# Designing a minibinder for an MGMT family protein

The target is an MGMT family protein from Pseudomonadota.

Target sequence: MVATATLTTVAGRETAILRAIRALPRGKLASYGEIARRAGLPGRARLVGSTLRKVADQRVPWHRVTAAQGRIAFAAGSAPFHEQVRRLQREGWDVKNGRVVVSRGSVDEMDRLLWVPKG

Starting binder sequence: LSEKDRDVIAEFIGDFQDLISYPNSTIKEMEESLSDYVSTHPNLANILYKIYKKRLKIFKKLQ

The predicted pose of the binder on its target:
């Protein structure tokens, strides 16, 4: 048996998801759906979100995972919303109206950063 | 529809698109994905079911 996550068990799916999130480098963002695709679990964007909530883990770069178009998925004003914004800002991202925005003059840079892991 | 509701619908559409793009995806997996959304957002059930049925019909025609 190879030391890879098995996608038929809950623990295996969670391991694959967390591995995909850990692979997301500083300066890149990914949607929940993109993480699911990279974990071998297409169509399971909600499972990515529930996995992150379940583990409550500071060891993965969960703040680099967003909803589509850079939207923060947590409720505005909630503690995890503010923490994600803080971590993103620390990494040089700007956040406005609950959405990660690119620096002035680079709308296409956001699309490229979100598309780098595309197949 | 609120902005949050529209985001949830868009997320489901993206998930469904991913499923139909993979060669081994099953109808059971498509139903499980829909169920995730309907169970957490019952106020959107009618809209989600309509979208699901329309997209599934298109997918079956292309097989």
């Amino acid at each position: 048996m190879v030391a890879t996550a098995t996608l038929t068990t809950v623990a295996g799916r969670e391991t694959a998801i967390l591995r995909a999130i850990r692979a997301l480098p500083r300066g890149k963002l990914a949607s929940y759906g993109e993480i699911a695709r990279r974990a071998g679990l297409p169509g399971r964007a909600r499972l990515v979100g529930s996995t992150l909530r379940k583990v409550a883990d500071q060891r993965v770069p969960w703040h680099r995972v967003t909803a589509a178009q850079g939207r923060i998925a947590f409720a505005a004003g909630s503690a995890p919303f503010h923490e994600q914004v803080r971590r993103l800002q620390r990494e040089g991202w700007d956040v406005k109206n609950g959405r990660v925005v690119v620096s002035r003059g680079s709308v296409d840079e956001m699309d490229r950063l979100l598309w780098v892991p595309k197949g | 529809l609120s902005e949050k509701d529209r985001d949830v619908i868009a997320e489901f559409i993206g998930d469904f698109q991913d499923l139909i793009s993979y060669p081994n995806s099953t109808i059971k997996e498509m139903e499980e994905s829909l169920s995730d959304y309907v169970s957490t957002h019952p106020n959107l059930a009618n809209i989600l079911y309509k979208i699901y049925k329309k997209r599934l019909k298109i997918f079956k025609k292309l097989q």

Nothing here is measured in an experiment: the structures and the effects on binding are all computational predictions.

1. Problem: What does E11W+Y22V+S33H do to the starting design, our first template? Solution: The variant is a poorer predicted binder. It trades an acid in helix 1 for a bulky aromatic, shrinks a loop residue and adds a ring to helix 2. Neither design can be placed reliably on the target, so contacts cannot explain the drop.

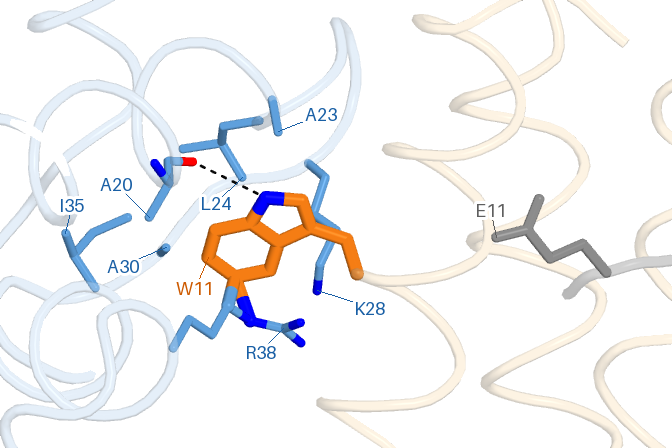
E11W, with the old side chain in gray, the new one in orange, and target residues including L24, I35 and R38 in blue. Dashes in these pictures mark polar contacts in a single prediction; the text counts only contacts that most of the models share.

2. Problem: How does Y22T+D36E+N43H compare with the template? Solution: It scores below it. The swaps put a small polar residue in the loop, lengthen an acid in helix 2 and replace an amide in helix 3 with histidine. The binding position stays uncertain, and no single swap can be blamed.

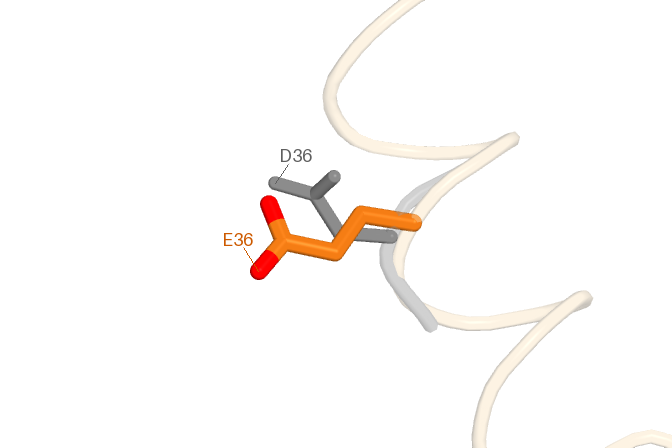
The D36E swap in this variant, with no target residue close enough to draw.

3. Problem: What about D36E alone? Solution: This is also a poorer predicted binder. Glutamate keeps the negative charge in helix 2 and extends it by one carbon, but there is no dependable model of the complex to show why that matters.

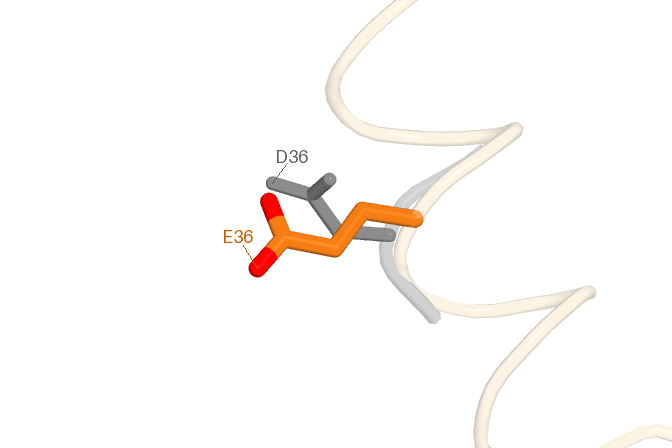
D36E alone, with no target residue within drawing distance.

4. Problem: How does D18H, in helix 1, fare? Solution: The variant scores below the starting design, which remains the template. An acid gives way to a mostly neutral ring, and the placement is again too uncertain to reveal a cause.

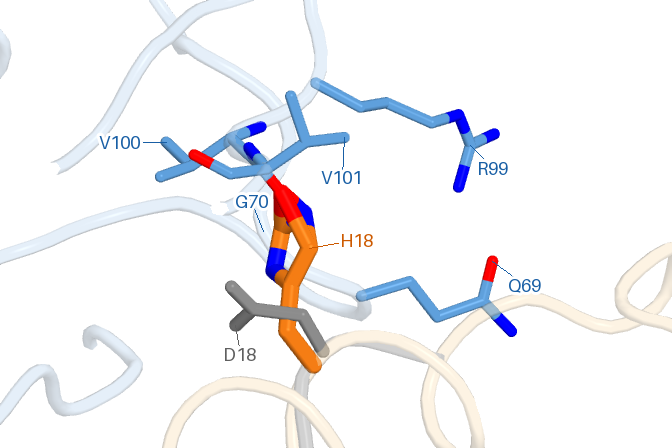
D18H, shown with target residues Q69, G70, R99, V100 and V101.

5. Problem: What happens with Y22T+T40D+H41E? Solution: The variant is a far better predicted binder and becomes the template. The binder now has a well-defined position on the target. Its loop residue T22 rests against target P42. D40, in helix 2, lies against target R46 and forms a salt bridge with it, and E41 in the following loop pairs with the same arginine. Negative side chains beside this positive one plausibly anchor the binder, although the swaps arrive together and none can take the credit alone.

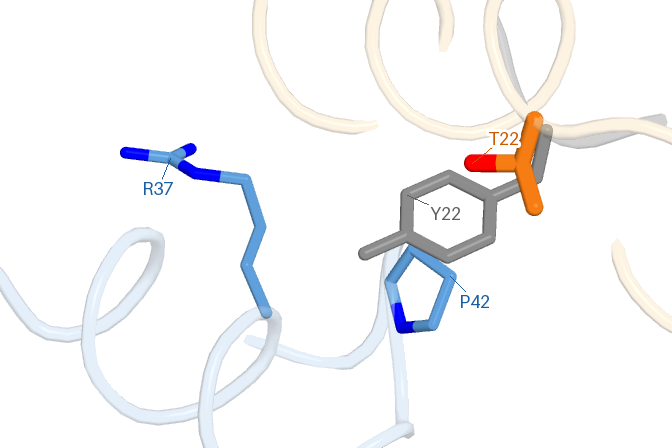
Y22T, shown with target residues R37 and P42.

6. Problem: Where does I13T+T22N+D40T stand against this template? Solution: It scores far below it. Binder position 13, in helix 1, has no lasting target contact either way. N22 loses the contact threonine makes with target P42, and T40 offers target R46 a hydrogen bond in place of packing and a salt bridge. Either loss could matter, as could a less hydrophobic residue 13 within the binder's own fold.

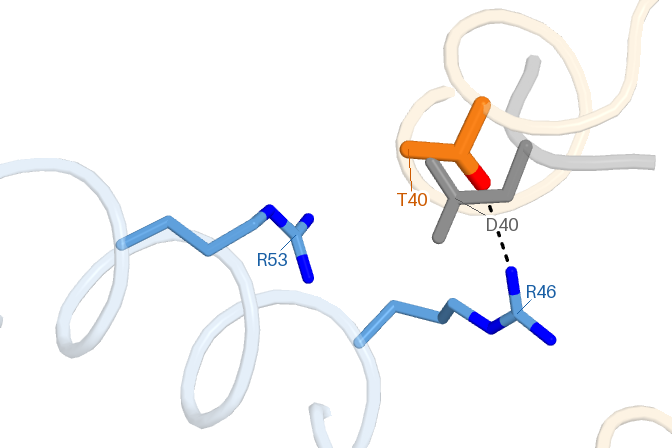
D40T, shown with target residues R46 and R53.

7. Problem: What is the effect of Y37S, in helix 2? Solution: The result is a far poorer predicted binder. In the template, the tyrosine lies against target R46; with serine, the binder no longer has a reliable placement. An aromatic ring gives arginine a broad surface to lean on, which serine is probably too small to supply.

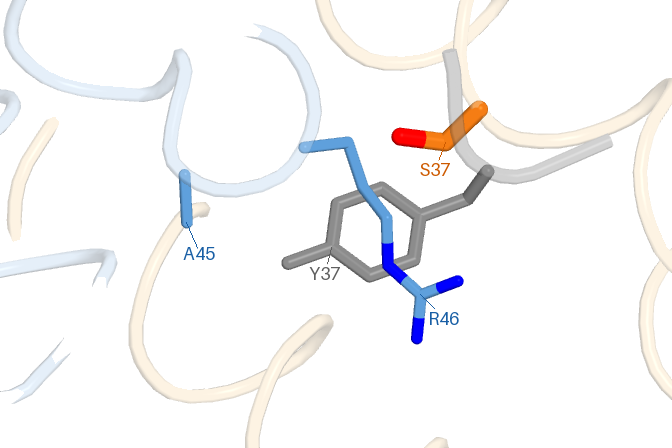
Y37S, overlaid on the template's pose with target residues A45 and R46.

8. Problem: How does K4R, near the start of helix 1, compare? Solution: It scores above the template and is carried forward. Both residues are positive, and neither touches the target consistently. Elsewhere, binder D15 gains a contact with target A45, so the benefit may be indirect, perhaps a small adjustment in how helix 1 sits.

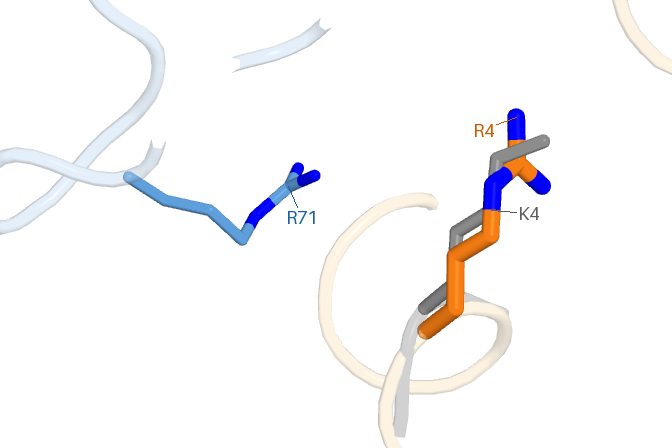
K4R, shown with target residue R71.

9. Problem: What does T22L do in the loop after helix 1? Solution: It gives a poorer predicted binder, so threonine stays. Leucine rests against target P42 just as threonine does, leaving the difference unexplained by contacts. A smaller, partly polar side chain may simply suit this loop better.

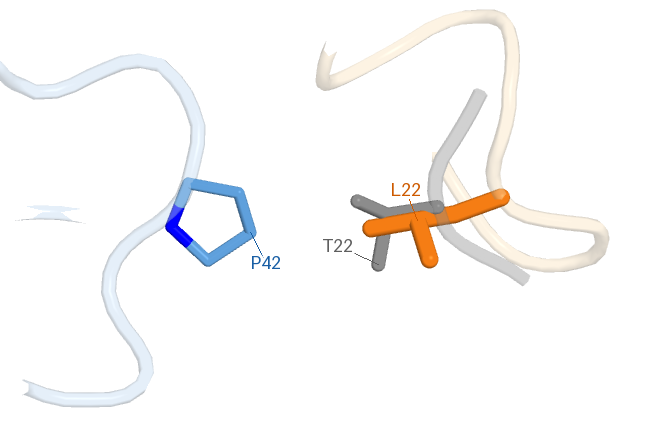
T22L, shown with target residue P42.

10. Problem: What comes of Q17K, in helix 1? Solution: The variant scores about level with the template and is not kept. Neither glutamine nor lysine makes a persistent target contact, which may be why the added positive charge is tolerated here.

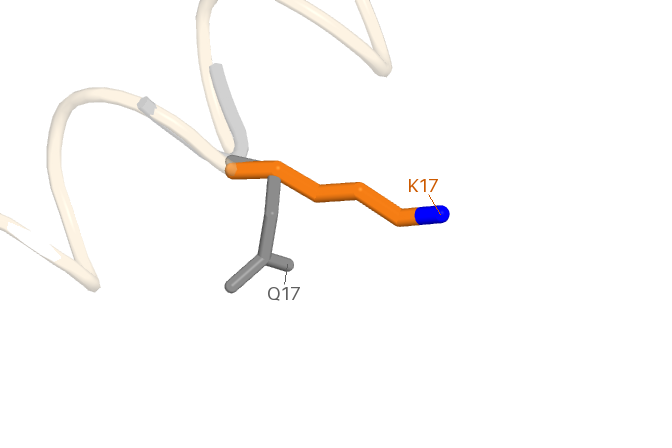
Q17K, with no target residue near enough to be shown.

11. Problem: How does V8I+F16Y+D40T perform? Solution: It is a far poorer predicted binder. In helix 1, residue 8 only grazes target R46 before and after, and residue 16 has no regular target partner. T40 again replaces packing and a salt bridge to target R46 with a hydrogen bond. Binder E11 gains a contact with target A45, but binder R4 comes close to the like charge of target R46. D40T has now appeared in two large drops, which suggests that the aspartate matters, though neither variant isolates it.

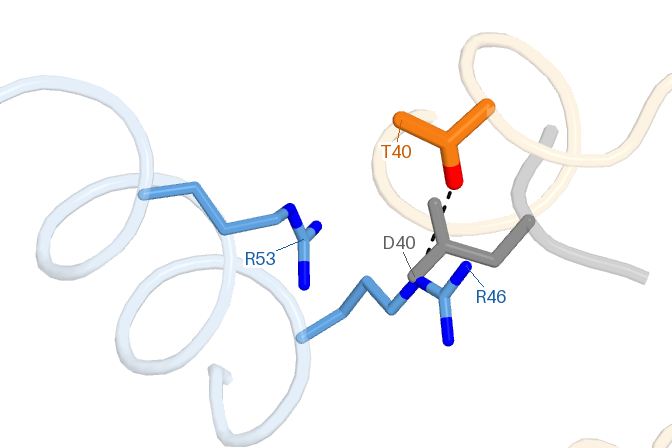
The D40T swap in this variant, with target residues R46 and R53.

12. Problem: What does D36E do on the current template? Solution: The variant scores far below it. Like aspartate, glutamate forms a salt bridge with target R44 and lies against target R46. The losses come elsewhere: binder D15 parts from target A45, binder L19 parts from target P42, and binder S33 loses its hydrogen bond to the backbone of target G43. The longer side chain seems to keep its own partners by nudging the rest of the binder out of place.

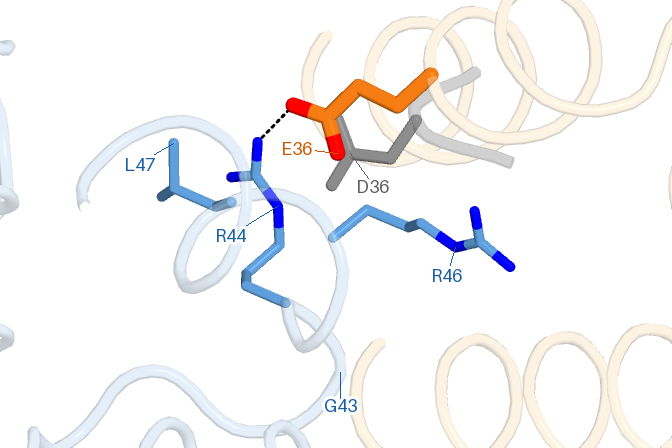
D36E, shown with target residues G43, R44, R46 and L47.

13. Problem: How does the design respond to D7H, in helix 1? Solution: It becomes a poorer predicted binder. D7 sits against target R71 in a salt bridge, whereas H7 hydrogen bonds to the backbone of target A73, and the binder shifts. Binder D18 gains a hydrogen bond to target S31, and binder T22 both touches and hydrogen bonds to target R37. However, binder D15 loses its contact with target G43 and its bond to the target's A45 backbone, and binder L19 leaves target P42. The new contacts apparently do not make up for the old.

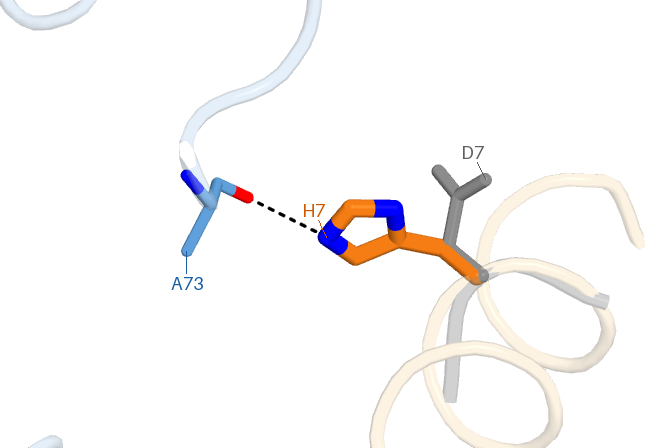
D7H, shown with target residue A73.

14. Problem: What follows from L19E+E32K+E41R? Solution: The variant scores far below the template and has no clear binding position. In the template, L19 in helix 1 covers target P42 and G43, while E32 in helix 2 and E41 in the loop form salt bridges with target R44 and R46, respectively. The swaps put a charge on a hydrophobic contact and turn both acids positive. Repulsion from the arginines is a likely contributor, but the effects cannot be separated.

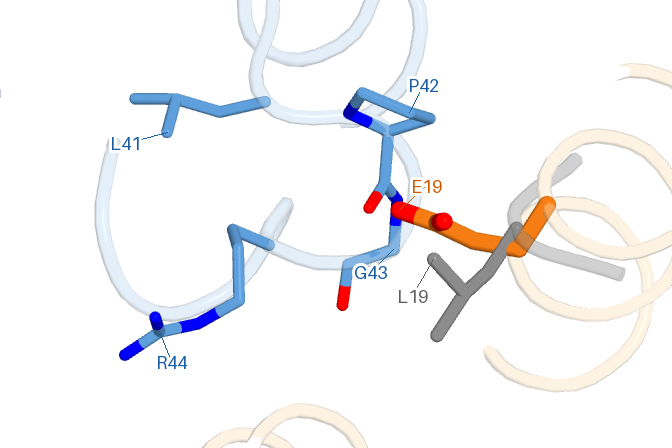
L19E, overlaid on the template's pose with target residues L41, P42, G43 and R44.

15. Problem: Where does V8Q+E11W+D36W land? Solution: It is a far poorer predicted binder, and its placement becomes uncertain. Binder V8 only brushes target R46, but binder E11 forms a salt bridge with it, and binder D36 lies against it while pairing with target R44. Tryptophan supplies neither charge, and its bulk may crowd the site. That would fit position 36, where even glutamate appears too long.

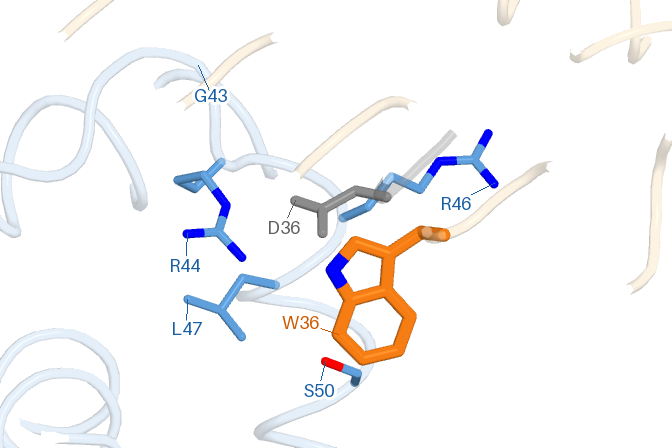
D36W, overlaid on the template's pose with target residues G43, R44, R46, L47 and S50.

16. Problem: What is the effect of D15T, in helix 1? Solution: The variant scores far below the template. Aspartate nestles against target G43 and A45 and hydrogen bonds to the backbone of the latter; threonine keeps only the G43 contact. Binder D36 gains packing against target R44, but it and binder D40 both stop packing against target R46. A carboxylate is a good acceptor for a backbone NH, and losing it appears to unsettle helix 2's contacts as well.

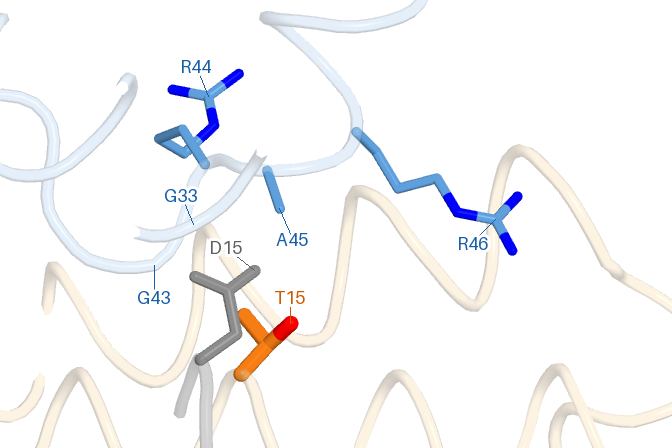
D15T, shown with target residues G33, G43, R44, A45 and R46.

The best design overall is variant 8, which carries K4R+Y22T+T40D+H41E and is a far better predicted binder than the start, with a confidently modelled interface.

Final binder sequence: LSERDRDVIAEFIGDFQDLISTPNSTIKEMEESLSDYVSDEPNLANILYKIYKKRLKIFKKLQ

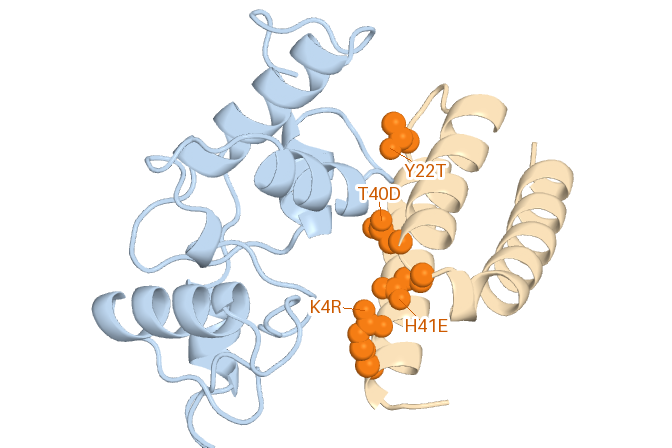
The final complex, with the target in pale blue, the binder in pale orange and the side chains of K4R+Y22T+T40D+H41E as orange spheres.

For this target, the predictions favor an acidic face set against its arginines. Target R46 is the hub, forming salt bridges with binder E11, D40 and E41 and leaning on the aromatic ring of binder Y37. Binder E32 and D36 pair with target R44, and binder D7 with target R71. Single swaps support aspartate at 7 and 36 and tyrosine at 37, while the case for the other acids in this group rests on contacts and combined swaps.

The predictions also favor a close fit along the target's stretch from P42 to A45. That means aspartate at binder position 15 to bond with the backbone, and threonine over leucine at 22. In the model, the binder's hydrophobic L19 and hydrogen-bonding S33 complete this fit, while its D18 rests on target R37. Arginine is preferred to lysine at binder position 4, apparently for indirect reasons.

The changes to avoid, according to the predictions, are neutralizing or reversing the acids that face the arginines, replacing them with bulky rings, and cutting binder Y37 down to a small residue. Length appears to count as well as charge: at binder position 36, the short aspartate is strongly favored over glutamate.